Designing a minibinder against Jannaschia Hfq

The surface in question runs from the N-terminal helix of Hfq, across the edge of its β-sheet, to the loop leading into its C-terminal tail. This Hfq is an RNA-binding protein from Jannaschia sp., and the binder is an 85-residue miniprotein. Nothing here is measured in a laboratory: all structures and binding effects are computed.

Target sequence: MAENKQNLQDAFLNHVRKTKVPVTIFLINGVKLQGVITWFDNFCVLLRRDGQSQLVYKHAISTVMPAQPISLYDGEE

Starting binder sequence: SREMREEIVSHMERYFREALSKGEPVKIYIFRDGENFEIVAITGGNVIAMKSHLSRERARAILEDLMERIPYFREKRDELLRALQ

Each variant carries one mutation in the binder and is compared with the reference, the best design up to that point. The first reference is the starting design, which the modelling cannot place on Hfq with confidence.

1. Gly45 lies in a binder loop and, with the pose unsettled, has no known partner. Does Gly45→Ile hurt binding? Prediction: yes, it hurts. The variant also lacks a reliable pose, so contacts cannot explain the loss. A branched side chain may restrict a loop that needs glycine's freedom. Gly45 stays.

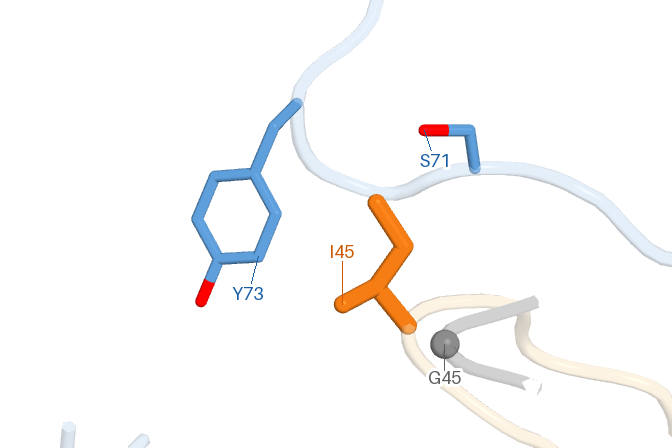
Gly45→Ile near target Ser71 and Tyr73, with the old side chain in gray, the new one in orange and target residues in blue. In every panel, a dashed line is a polar contact in that particular model; the text counts only contacts that most of the models share.

2. Ile48, in the binder's third strand, likewise has no established contacts. Is Ile48→Val likely to hurt the interaction? Prediction: no, it probably stays about the same. The binder's placement remains uncertain, and removing one carbon preserves the residue's hydrophobic, strand-friendly character. The reference keeps Ile48.

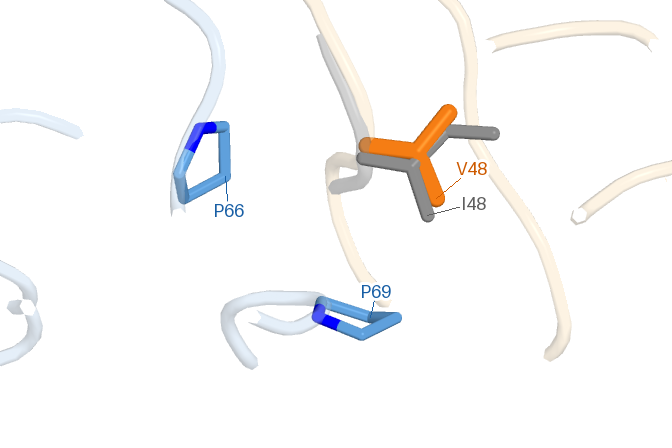
Ile48→Val near target Pro66 and Pro69.

3. Met50 sits further along that strand, also without a defined partner. Does Met50→Ile strengthen or weaken binding? Prediction: it strengthens it. A credible pose emerges, with Ile50 resting against target Phe12 and forming a backbone hydrogen bond with target Val64. Isoleucine branches at its β-carbon and favors extended strands, so it may steady the pairing with Hfq's sheet. This variant becomes the reference.

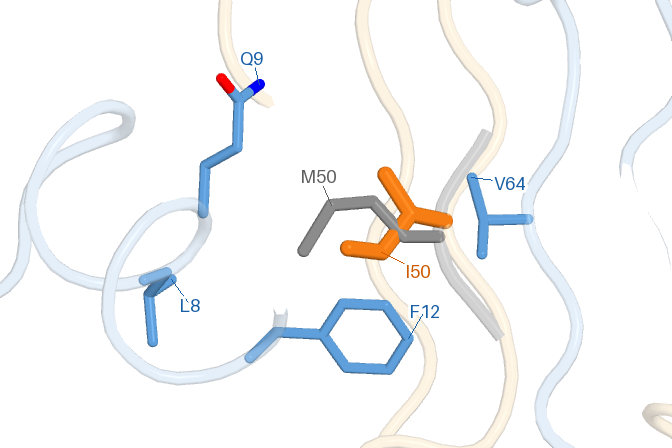
Met50→Ile with target Leu8, Gln9, Phe12 and Val64.

4. His11, in the binder's first helix, lies against target Met65. Does the His11→Asp variant bind less or more avidly than the reference? Prediction: less avidly. The model no longer settles on a pose. Aspartate is short, charged and poor at forming helices, so it probably makes a bad cover for a methionine. His11 is retained.

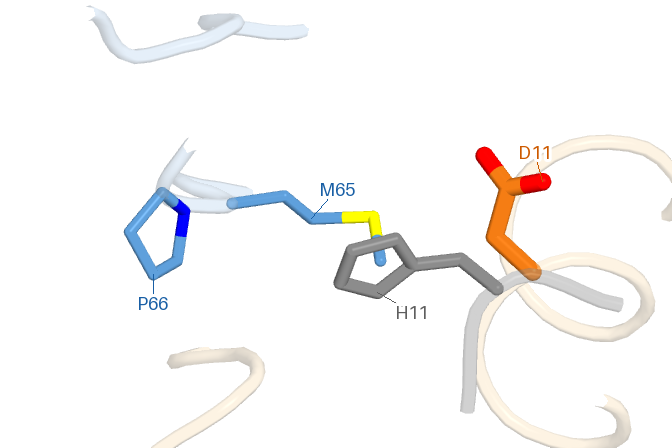
His11→Asp near target Met65 and Pro66.

5. His53, in a binder loop, touches target Ile28 and His59 and hydrogen bonds to the backbone of target His59 and Ile61. What is the expected outcome of His53→Gln? Prediction: probably unchanged binding. Glutamine keeps both hydrogen bonds and the His59 contact, gives up Ile28, and adds a bond to the backbone of target Lys58. Either polar side chain seems adequate, and His53 stays.

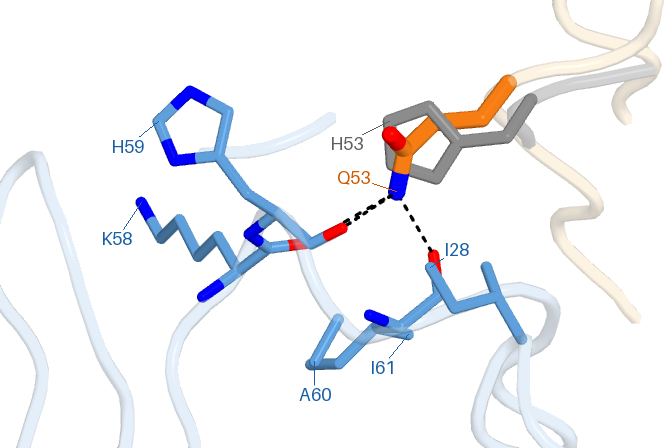
His53→Gln with target Ile28, Lys58, His59, Ala60 and Ile61.

6. Val47, in the third strand, nestles against target Phe12 and Leu72 while its backbone pairs with target Ile70. What is the call on Val47→Glu: keep, cut or indifferent? Prediction: cut; binding worsens sharply. No dependable pose survives. The likely cause is the cost of burying a carboxylate between two hydrophobic side chains.

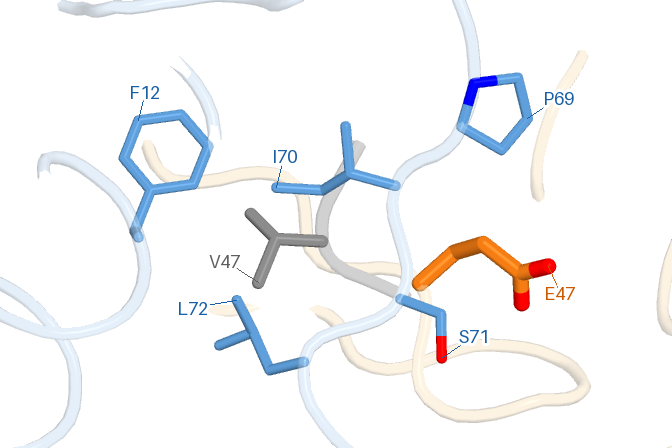
Val47→Glu near target Phe12, Pro69, Ile70, Ser71 and Leu72.

7. Binder loop residue Asn46 contacts target Pro69, Ile70 and Ser71, and hydrogen bonds to the Ser71 backbone. Does Asn46→Arg hurt binding? Prediction: no, it helps. Arginine touches the same residues without that hydrogen bond, and binder Val40 now meets target Leu8. The local contacts do not explain the gain, which may come from a subtle reseating of the binder. Arg46 enters the reference.

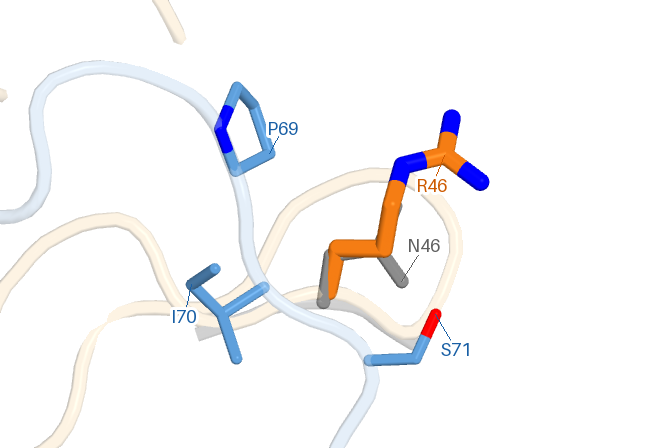
Asn46→Arg with target Pro69, Ile70 and Ser71.

8. Lys51, in the third strand, hydrogen bonds to target Ser62 and Thr63. Is Lys51→Arg likely to hurt the interaction? Prediction: no, it probably stays the same. Arginine leans on Thr63 and still bonds to it, though no longer to Ser62. One long, positive side chain appears as good as the other here, so the reference is unchanged.

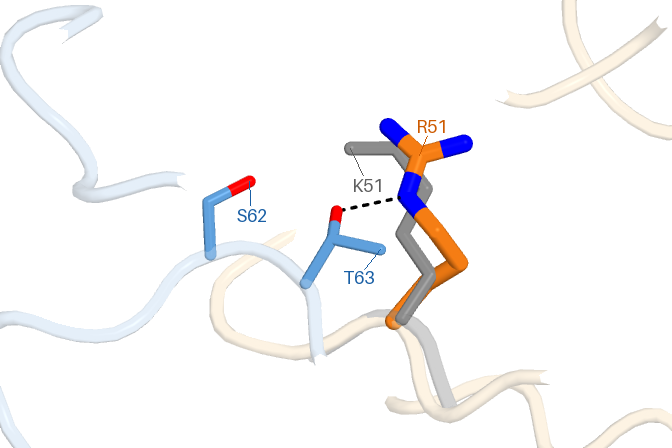
Lys51→Arg with target Ser62 and Thr63.

9. Binder Val47 still sits against target Phe12 and Leu72 and pairs with target Ile70. Does Val47→Tyr strengthen or weaken binding? Prediction: it weakens it greatly. Tyrosine preserves those contacts, packs against target Leu8 and Ile70, and hydrogen bonds to the Leu8 backbone. Binder Ile42 and Gly45 also reach target Leu72, but binder Glu38 loses its salt bridge to target Lys5. Despite the added contacts, the ring is probably too large and shifts the binder. Val47 remains.

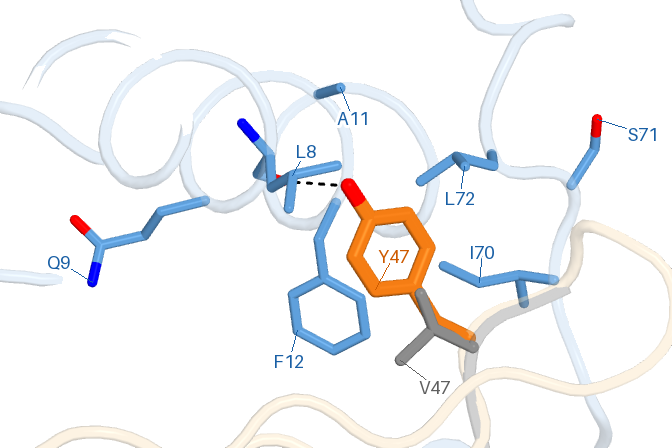
Val47→Tyr with target Leu8, Gln9, Ala11, Phe12, Ile70, Ser71 and Leu72.

10. Tyr15, in the binder's first helix, rests on target Pro69. Does the Tyr15→Trp variant bind less or more avidly? Prediction: about equally avidly. Tryptophan covers target Gln68 as well as Pro69. Meanwhile, binder Asp33 and Glu38 lose hold of target Lys5, and binder His53 loses a hydrogen bond to the target Lys58 backbone. Gains and losses may cancel, and Tyr15 stays.

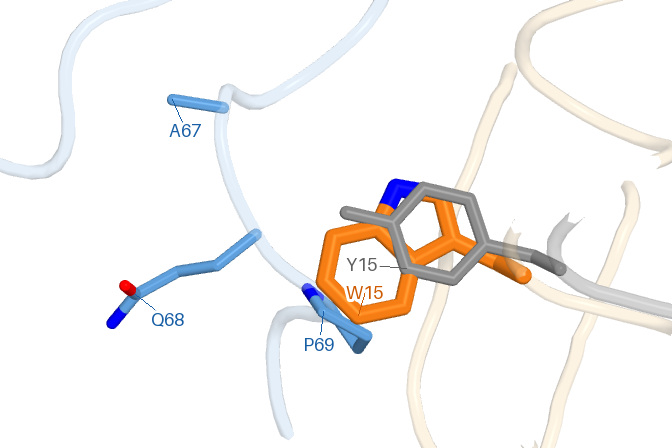
Tyr15→Trp with target Ala67, Gln68 and Pro69.

11. Ile8, in the same helix, presses against target Phe26, Thr63 and Met65. What is the expected outcome of Ile8→Val? Prediction: probably improved binding. Valine keeps all these partners, while binder Lys51 loses its hydrogen bond to target Ser62. The contacts offer no clear explanation, though a smaller side chain may let the helix sit more comfortably on the sheet. Val8 is carried forward.

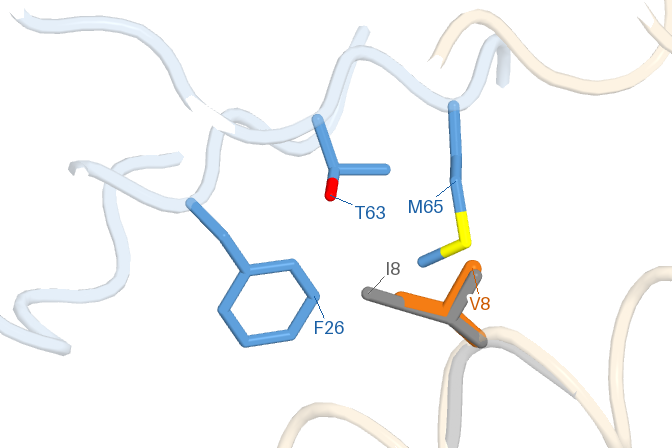
Ile8→Val with target Phe26, Thr63 and Met65.

12. Binder Ile50 touches target Phe12 and pairs with the backbone of target Val64. What is the call on Ile50→Leu: keep, cut or indifferent? Prediction: cut; binding worsens greatly. The backbone bond holds, and binder Tyr15 gains one to target Ala67, but leucine meets target Gln9 instead of Phe12. Since leucine and methionine both fare worse than isoleucine, the β-branched shape seems to matter beyond hydrophobicity alone.

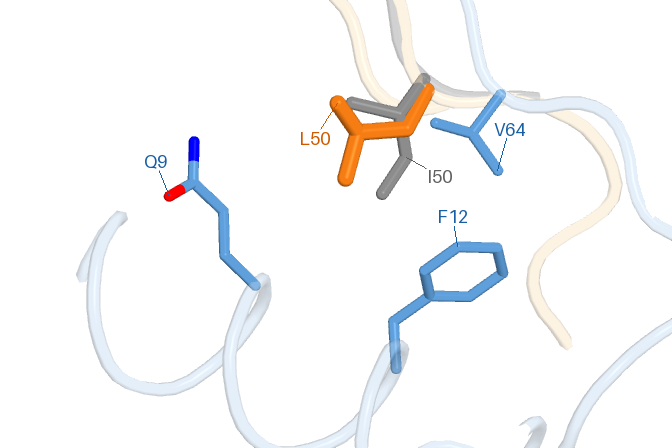
Ile50→Leu with target Gln9, Phe12 and Val64.

13. Binder Lys51 now lies against target Thr63 and hydrogen bonds to it. Does Lys51→Ile hurt binding? Prediction: no, it helps. Isoleucine only grazes target Ser62 and Thr63, while binder Tyr15 gains a hydrogen bond to the target Ala67 backbone. The benefit is probably indirect, with isoleucine stiffening the strand better than lysine or arginine. This variant is the new reference.

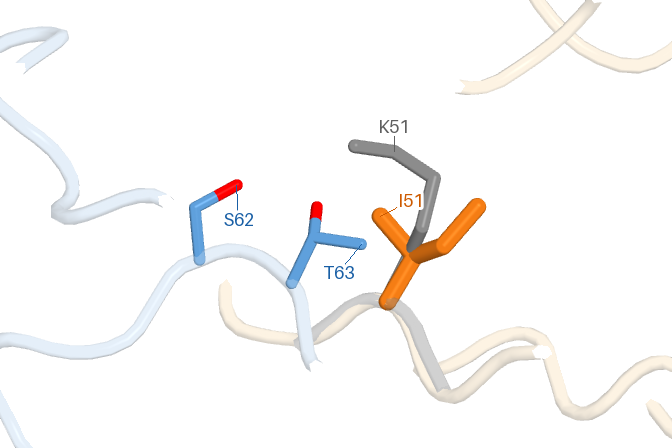
Lys51→Ile near target Ser62 and Thr63.

14. Binder Tyr15 now both rests on target Pro69 and bonds to the target Ala67 backbone. Is Tyr15→Leu likely to hurt the interaction? Prediction: yes, it likely does. Leucine makes no lasting contact with Hfq, although binder Asp33 regains target Lys5. Tyrosine and tryptophan both reach the proline, which suggests that a long aromatic side chain is needed. Tyr15 is retained.

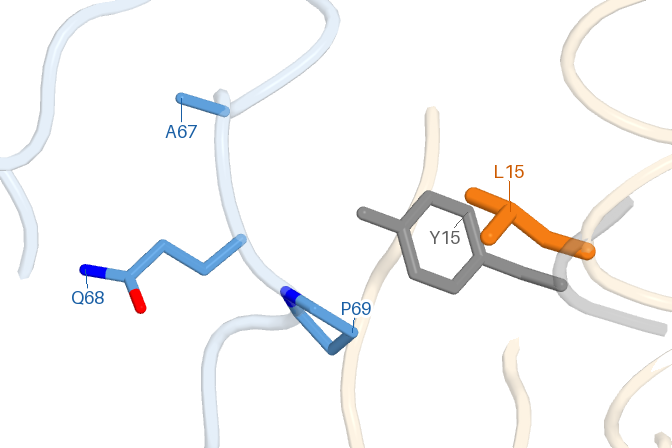
Tyr15→Leu near target Ala67, Gln68 and Pro69.

15. Binder Arg46 lies along target Pro69, Ile70 and Ser71. Does Arg46→Ile strengthen or weaken binding? Prediction: it weakens it. Isoleucine meets target His15 instead, and the interface rearranges. Binder His11, Tyr15 and Tyr29 pick up target Pro66, Ile70 and Glu3, respectively. However, binder Val47 loses target Ile70 and Leu72, and binder Tyr15 loses its bond to target Ala67. A β-branched residue may distort this loop and dislodge the adjoining strand. Arg46 stays.

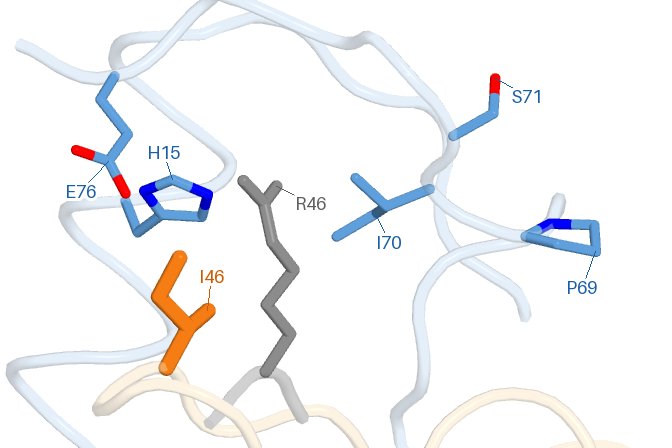
Arg46→Ile with target His15, Pro69, Ile70, Ser71 and Glu76.

16. The reference still has Arg46 against target Pro69, Ile70 and Ser71. Does the Arg46→Gly variant bind less or more avidly? Prediction: more avidly. Glycine hardly brushes those residues, so added contact cannot be the reason. Across asparagine, arginine, isoleucine and glycine, the loop's ability to turn may count for more than what the side chain touches. Gly46 is adopted.

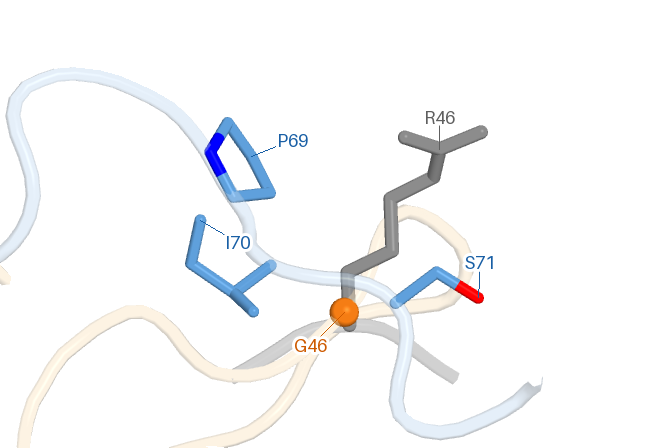
Arg46→Gly near target Pro69, Ile70 and Ser71.

The best design overall is Ile8→Val/Asn46→Gly/Met50→Ile/Lys51→Ile. It is predicted to bind far better than the start, and its interface is modelled with confidence.

Final binder sequence: SREMREEVVSHMERYFREALSKGEPVKIYIFRDGENFEIVAITGGGVIAIISHLSRERARAILEDLMERIPYFREKRDELLRALQ

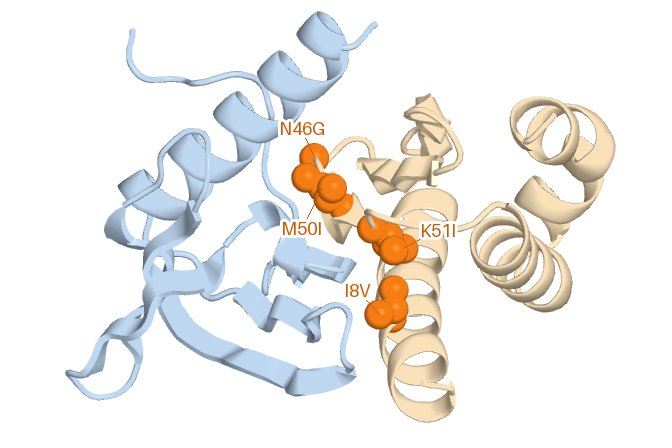
The final complex, with Hfq in pale blue, the binder in pale orange and side chains that differ from the start as orange spheres.

What does Hfq want from a binder? The predictions favor a strand whose backbone pairs with the target, through binder Val47 to target Ile70, binder Ile50 to target Val64, and binder Ser52, just beyond the strand, to target Ser62. Compact, β-branched hydrophobic side chains suit this strand: Val47 and Ile50 cover target Phe12, Ile48 meets target Pro69, and Ile51 seems to help with little contact. The preceding loop does best with glycine at 45 and 46.

On the binder's helix, the models favor valine at 8 against target Phe26, Thr63 and Met65, histidine at 11 over Met65, and an aromatic ring at 15 on target Pro69. Binder Met4 and Glu7 also cover target Phe26, and binder Val40 covers target Leu8. Around the rim, binder Glu7 forms a salt bridge with target Lys32, binder Asp33 and Glu38 do so with target Lys5, and histidine or glutamine at 53 bonds to the target backbone around His59.

The predictions argue against acidic residues at binder positions 11 and 47, a bulky ring at 47, leucine at 15 or 50, methionine at 50, and isoleucine at 45 or 46.